# Nanobody edits at the FKBP-type domain of trigger factor

The target is the FKBP-type peptidyl-prolyl isomerase (PPIase) domain of trigger factor from *Mesorhizobium japonicum*. The site is a cluster of aromatic and aliphatic side chains bordered by loops, and the binder is a 120-residue nanobody.

Target sequence: GDRVSIDYVGKIDGEAFAGGAGTDQLLVLGSKEFIPGFEDQLIGTKAGDEKQVTVTFPENYQAAHLAGKEATFDVTVKEVSKPGEL

Starting nanobody: QVQLQESGGGLVQPGGSLRLSCAASGSTDGINVMGWYRQDPGKGRELVALIDKGGNTNYAGSVKGRFTISRDNAKNTVYLEMSSLKPEDTAVYYCNAKSMILGIIEEEFWGQGTQVTVSS

Predicted complex (target, then binder):
Amino acid sequence: GDRVSIDYVGKIDGEAFAGGAGTDQLLVLGSKEFIPGFEDQLIGTKAGDEKQVTVTFPENYQAAHLAGKEATFDVTVKEVSKPGEL
Amino acid sequence: QVQLQESGGGLVQPGGSLRLSCAASGSTDGINVMGWYRQDPGKGRELVALIDKGGNTNYAGSVKGRFTISRDNAKNTVYLEMSSLKPEDTAVYYCNAKSMILGIIEEEFWGQGTQVTVSS
């Protein structure tokens, strides 16, 4: 899938949580390296898009402060690259 | 590899204060979250407080308003200022460091623990 570079801020109950923010993070859409549903919500986005991505962490999640919690990530898409063009 | 060195535990009377320190050394470039967990005998580890490089924090409800976590990014060191200590705060406190990307833990490291005892 496409490569995207994003800035993001994750919030639970409206408050940013430790480890939920980052800049210039690369994702390969379809890699399945991240929480299920996160990557799917970025399909079709373009550079400059701002999107709110909502996911729910599994109940048995390794980060206990996030387990079972619904998080909303405010995502800014910085770049989108097609496979094989880099 | 990351090594974590805790200090500052001890015995204190109810209502007293302690300051815990934890310094990270080694391959720390990817570490973006540090903090403290605590454990009573026979129980699992409980989150106390976390802080990331940007200053975002999480606190357990039982310590909110009494404990303050802070971070010196230049020293890769976190501090836990504990005040208004109660007997139920008695536990082994473990320093924790991890790299997190989009809420996913990529790596996680633990200290050896420091005992905090709150007793008359």

Numbering is sequential along each chain and follows no antibody scheme. Every structure and binding outcome here comes from computation, not measurement.

Initially, the binder's CDR3 reaches into the cluster around target Y8, F34 and F38, while CDR2 lies against target F17, A18, G19 and H65. Each trial edits the baseline, the best design up to that point.

## Trial 1: L50S + D52G + L102R

In CDR2, L50 rests on target H65, while D52 touches target A18 and hydrogen-bonds to the G19 backbone. In CDR3, L102 sits among target Y8, L27, F34, F38 and F73. The variant is predicted to bind much more weakly, and no reliable pose emerges. Burying arginine in a hydrophobic pocket is probably costly, although shortening the CDR2 side chains could also contribute.

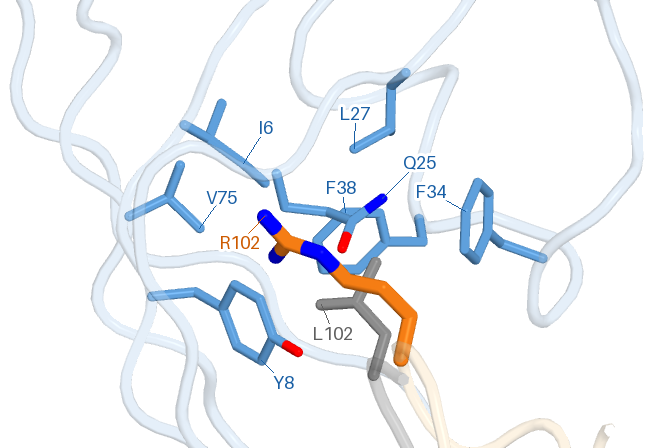
L102R, overlaid on the earlier pose near target Y8, L27, F34 and F38, with the old side chain gray, the new one orange and target residues blue. These views use one predicted model apiece and draw its polar contacts as dashes; some don't hold up in repeat predictions, and the text doesn't count them.

## Trial 2: K98E + L102F

CDR3 residue K98 has no consistent target contact, whereas L102 occupies the pocket. Predicted binding is weaker. E98 also stays clear of the target. F102 keeps the pocket contacts and adds target I35, but its backbone hydrogen bond moves from target Y8 to Y61. Binder V33, M100 and I105 lose contact with target A18, H65 and A63, respectively. The ring may displace the loop, though the charge reversal is not excluded as a cause.

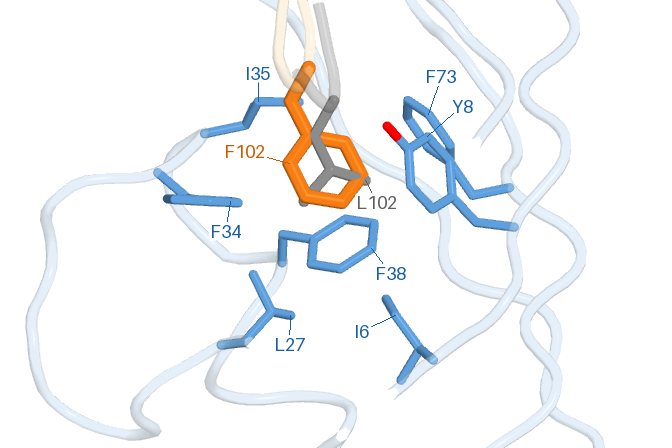
L102F with target Y8, F34, I35 and F38.

## Trial 3: D52N + K98R

D52 bonds to the backbone of target G19, and K98 makes no lasting contact. Although both edits are conservative, the pair is predicted to bind much more weakly and cannot be placed with confidence. Asparagine has the shape of aspartate without its charge, so it may accept a backbone hydrogen bond less well. An effect of R98 remains possible.

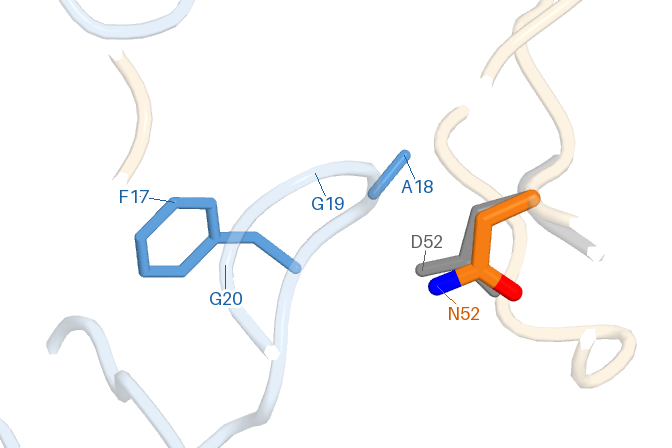
D52N beside target F17, A18, G19 and G20.

## Trial 4: L50I + I51F + T57G

Within CDR2, L50 contacts target H65, while I51 and T57 only graze target A18 and A16, respectively. Predicted binding is essentially unchanged, so the baseline stays. I50 retains target H65 and adds A18, F51 and G57 make no regular contact, and binder G103 gains a backbone hydrogen bond to target G19. Isoleucine seems an adequate substitute at position 50, and the other positions appear peripheral.

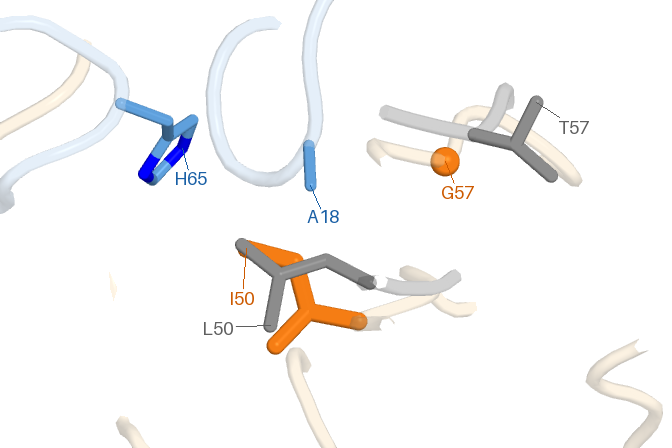
L50I and T57G with target A18 and H65.

## Trial 5: L50G + I51F

These edits remove the L50 side chain that meets target H65 and enlarge I51, which brushes target A18. The variant is predicted to bind far more weakly, with no dependable pose. Because F51 was tolerated in trial 4, glycine is the likelier cause: it leaves nothing to cover the histidine and may loosen the binder's strand.

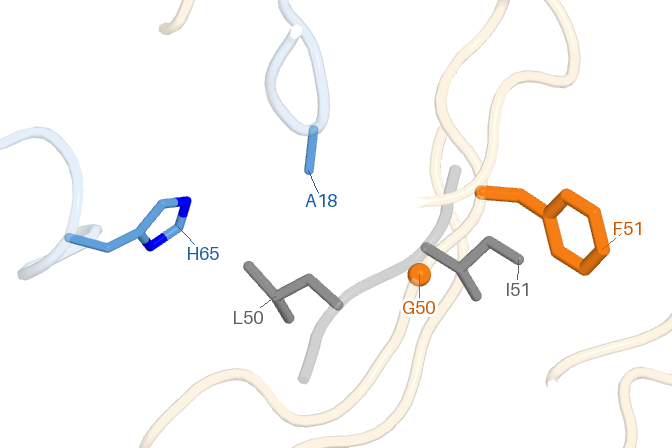
L50G and I51F with target A18 and H65.

## Trial 6: N56V + N58F

In CDR2, N56 lightly touches target A16, F17, A18 and A21. N58 lies against target F17 and hydrogen-bonds to the A18 backbone. The variant is predicted to bind more tightly and becomes the baseline.

V56 now packs against target A16, F17 and A18, and F58 turns to target H65. The added nonpolar contact apparently outweighs losing the hydrogen bond and the packing of binder V33 on target A18. Neither edit is tested alone.

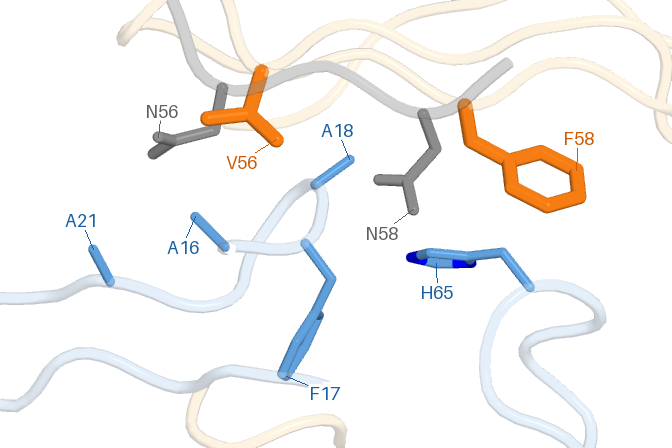
N56V and N58F with target A16, F17, A18 and H65.

## Trial 7: V33T + L102Q

CDR1 residue V33 now only skims target A18 and G19, while L102 fills the pocket, where it also reaches target I6. Predicted binding is much weaker, and the placement is uncertain. Both edits add polarity. The glutamine is the stronger suspect, since its amide would shed water to enter largely nonpolar surroundings.

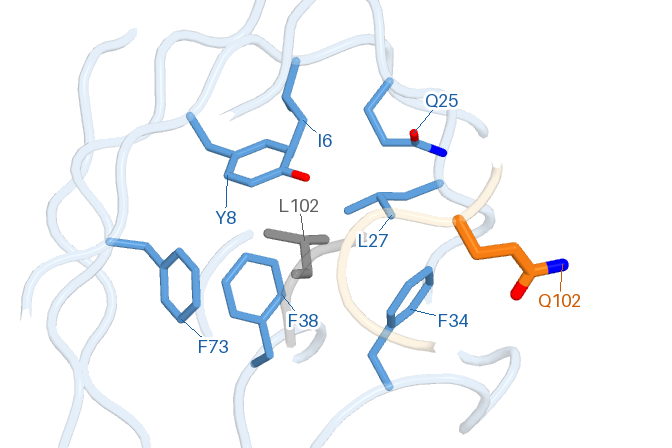
L102Q, overlaid on the earlier pose, with target I6, Y8, F34 and F38.

## Trial 8: L50G + D52N

L50 covers target H65, and D52 holds the backbone of target G19. With both replaced, the nanobody is predicted to bind much more weakly and has no well-defined pose. Each edit appeared in an earlier unfavorable pair, which fits a role for both CDR2 contacts without separating them.

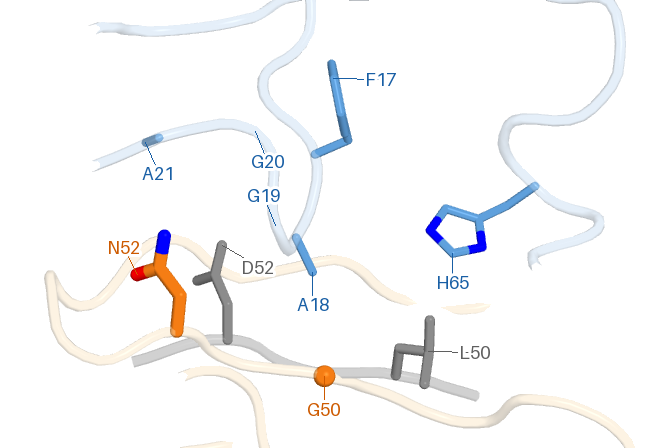
D52N and L50G with target A18, G19 and H65.

## Trial 9: D52S + M100A + I105V

D52 bonds to target G19. In CDR3, M100 lies between target G19 and H65, and I105 rests on target Q62 and A63. The result is far weaker predicted binding, without a trustworthy pose. All three side chains become shorter and may no longer reach their partners, but their separate effects are unknown.

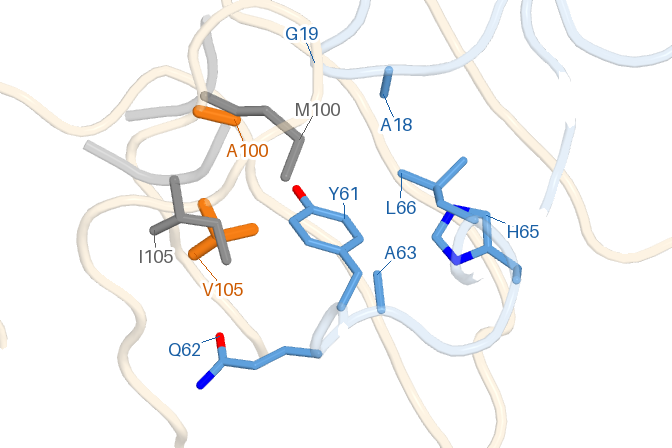
M100A and I105V with target G19, Q62, A63 and H65.

## Trial 10: V56F + I105H

V56 lies along target A16, F17 and A18, and I105 meets target Q62 and A63. This combination is predicted to bind much more weakly, and its orientation is unresolved. Phenylalanine may crowd the first loop, or histidine may fit the second less well than an aliphatic side chain does.

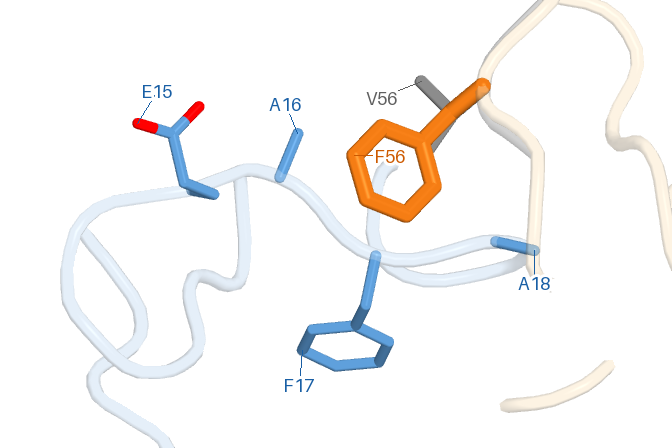
V56F, overlaid on the earlier pose, beside target A16, F17 and A18.

## Trial 11: F58H + L102Y

F58 contacts target H65, and L102 sits in the hydrophobic pocket. Much weaker binding is predicted. H58 still meets target H65. Y102 keeps the backbone bond to target Y8 and packs against Y8, L27 and F38, but loses I6, F34 and F73. Its size and hydroxyl group probably prevent full seating, and the more polar ring at position 58 may add to the loss.

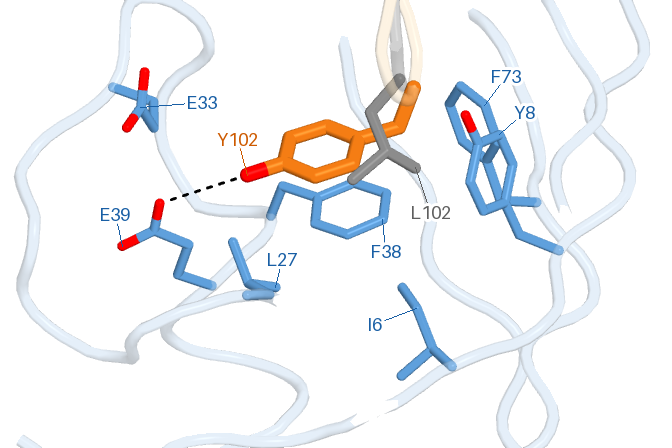
L102Y with target I6, Y8, L27, F38 and F73.

## Trial 12: V33A + D52K + F58M

V33 grazes target A18 and G19, D52 bonds to the G19 backbone, and F58 lies on target H65. The variant is predicted to bind far more weakly and yields no credible pose. A lysine side chain cannot accept the hydrogen bond that aspartate does, which is one plausible cause. Losing the ring at position 58 is another.

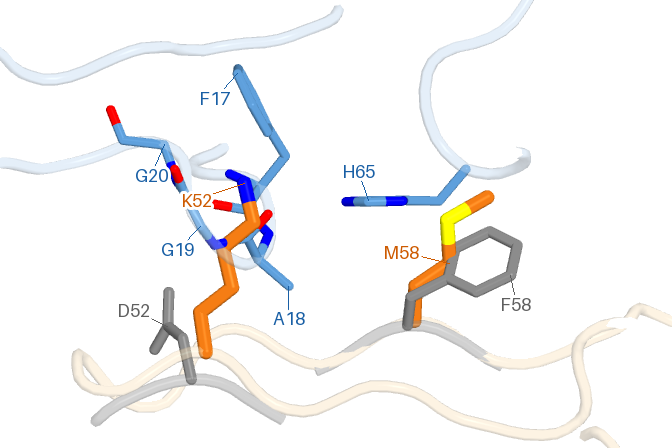
D52K and F58M, overlaid on the earlier pose, with target A18, G19 and H65.

## Trial 13: M100I + L102I

M100 spans target G19 and H65, while L102 contacts the pocket lining. The variant is predicted to bind about as tightly as the baseline, which is retained. I100 makes only glancing contacts. I102 keeps the backbone bond to target Y8 and packs against Y8, F38 and F73, but loses I6, L27 and F34. The thinner contacts do not explain the even outcome, though preserving aliphatic character may help.

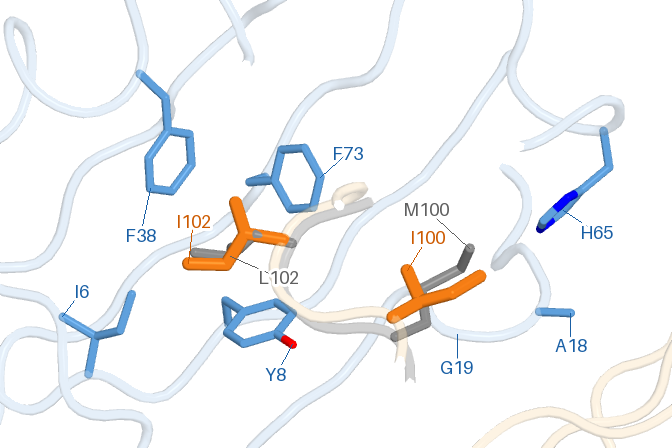
L102I and M100I with target Y8, G19, F38, H65 and F73.

## Trial 14: N32L + F58I

CDR1 residue N32 just reaches target A21, and F58 presses against target H65. Predicted binding becomes much weaker, and no pose is well supported. A branched side chain may cover the histidine less well than a flat phenyl ring, although L32 could instead disturb CDR1.

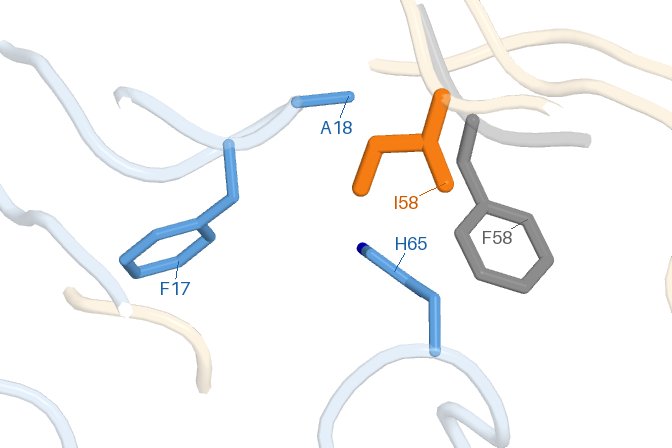
F58I with target F17, A18 and H65.

## Trial 15: I104M + E106K

In CDR3, I104 contacts target F34 and I35, while E106 has no persistent partner. The pair is predicted to bind more tightly and is carried into the baseline.

M104 keeps both contacts and extends to target E33, which K106 also touches lightly. Flexible methionine may follow this edge of the pocket better, and replacing a negative charge with a positive one near E33 should be favorable. No salt bridge is evident, and the gain cannot be assigned to either edit.

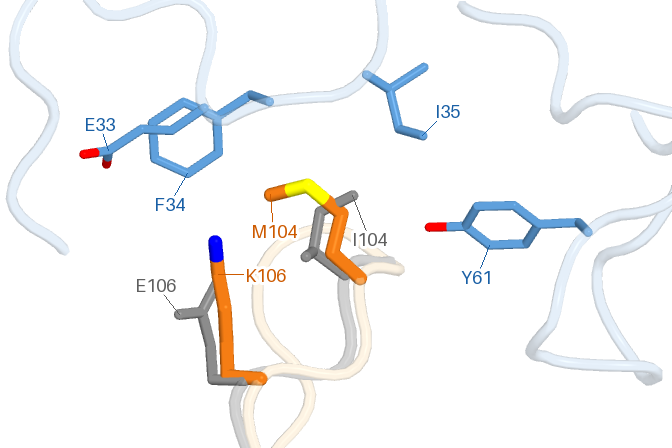
I104M and E106K with target E33, F34, I35 and Y61.

## Trial 16: L50S + D52L

L50 packs against target H65, and D52 hydrogen-bonds to target G19. This variant is predicted to bind much more weakly, with no convincing pose. The edits put a small polar group at a nonpolar contact and a nonpolar group at a hydrogen bond, so both are plausibly mismatched.

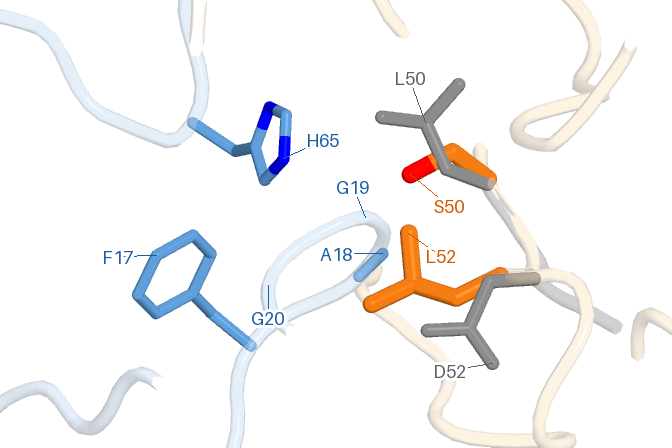
D52L and L50S, overlaid on the earlier pose, with target A18, G19 and H65.

## Trial 17: V33L + G54N + V56N

V33 only brushes target A18 and G19, G54 in CDR2 has no stable contact, and V56 lies on target A16, F17 and A18. Tighter binding is predicted, and all three edits enter the baseline.

L33 now packs against target A18 and G19, N54 grazes target A21, and the restored N56 keeps only target A16. Binder D52 gains packing on target G19, and M100 on target L66. The longer leucine may close a gap over the target loop, though it is not tested alone. The reversal at position 56 suggests that valine is dispensable there.

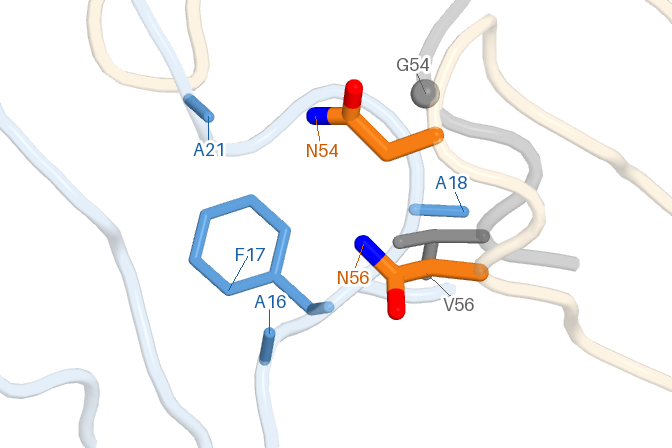
V56N and G54N with target A16, F17, A18 and A21.

## Trial 18: T57G + L102F

T57 lightly touches target A18, and L102 occupies the pocket. The variant is predicted to bind much more weakly. G57 keeps the slight contact. F102 retains the pocket contacts and adds target V75, but lacks the backbone bond to target Y8, and framework residue L47 loses target A64. T57G was tolerated in trial 4, so the likelier cause is the ring, which also accompanied loss of the Y8 bond in trial 2.

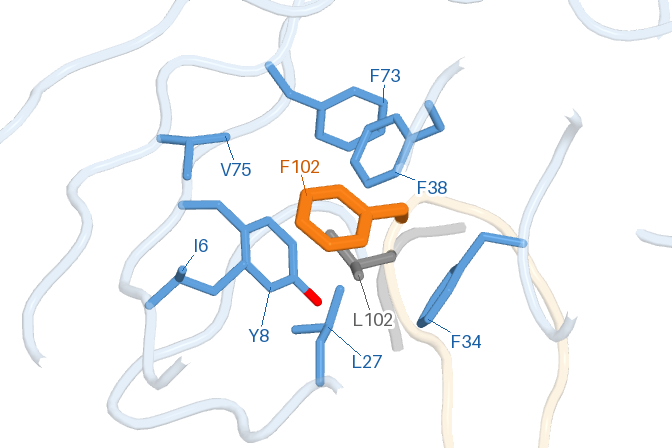
L102F with target Y8, F34, F38, F73 and V75.

## What the predictions favor

The best design comes from trial 17 and differs from the start by V33L + G54N + N58F + I104M + E106K. It has a confidently modelled interface and is predicted to bind much more tightly than the starting nanobody.

Final nanobody: QVQLQESGGGLVQPGGSLRLSCAASGSTDGINLMGWYRQDPGKGRELVALIDKNGNTFYAGSVKGRFTISRDNAKNTVYLEMSSLKPEDTAVYYCNAKSMILGMIKEEFWGQGTQVTVSS

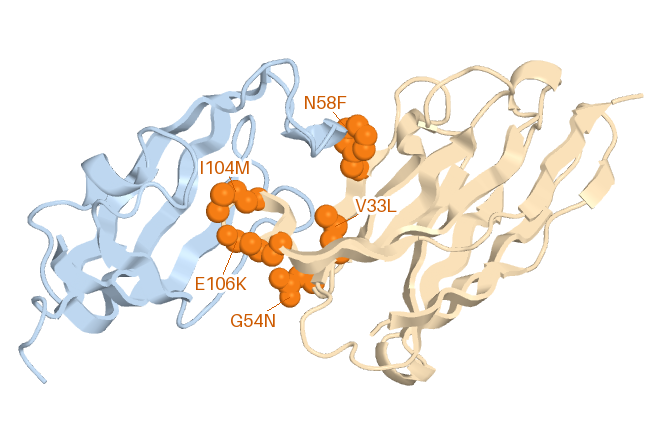
The final complex, with the target pale blue, the binder pale orange and side chains that differ from the start as orange spheres.

At the center, the predictions favor a medium aliphatic side chain at binder position 102, leucine or isoleucine, in the pocket around target Y8, F38 and F73, with its backbone bonded to Y8. In CDR2, they favor aspartate at 52 against the target G19 backbone, and leucine or isoleucine at 50 with phenylalanine at 58 over target H65.

Around these anchors, the favored design places L33 on target A18 and G19, M100 between target G19, H65 and L66, and I105 on target Q62 and A63. M104 and a positive K106 lie toward target E33.

The predictions argue against aromatic, polar or charged residues at 102, glycine or serine at 50, and replacing D52 or F58. Because every trial combines edits, these preferences are inferences, best supported at positions where the same pattern recurs.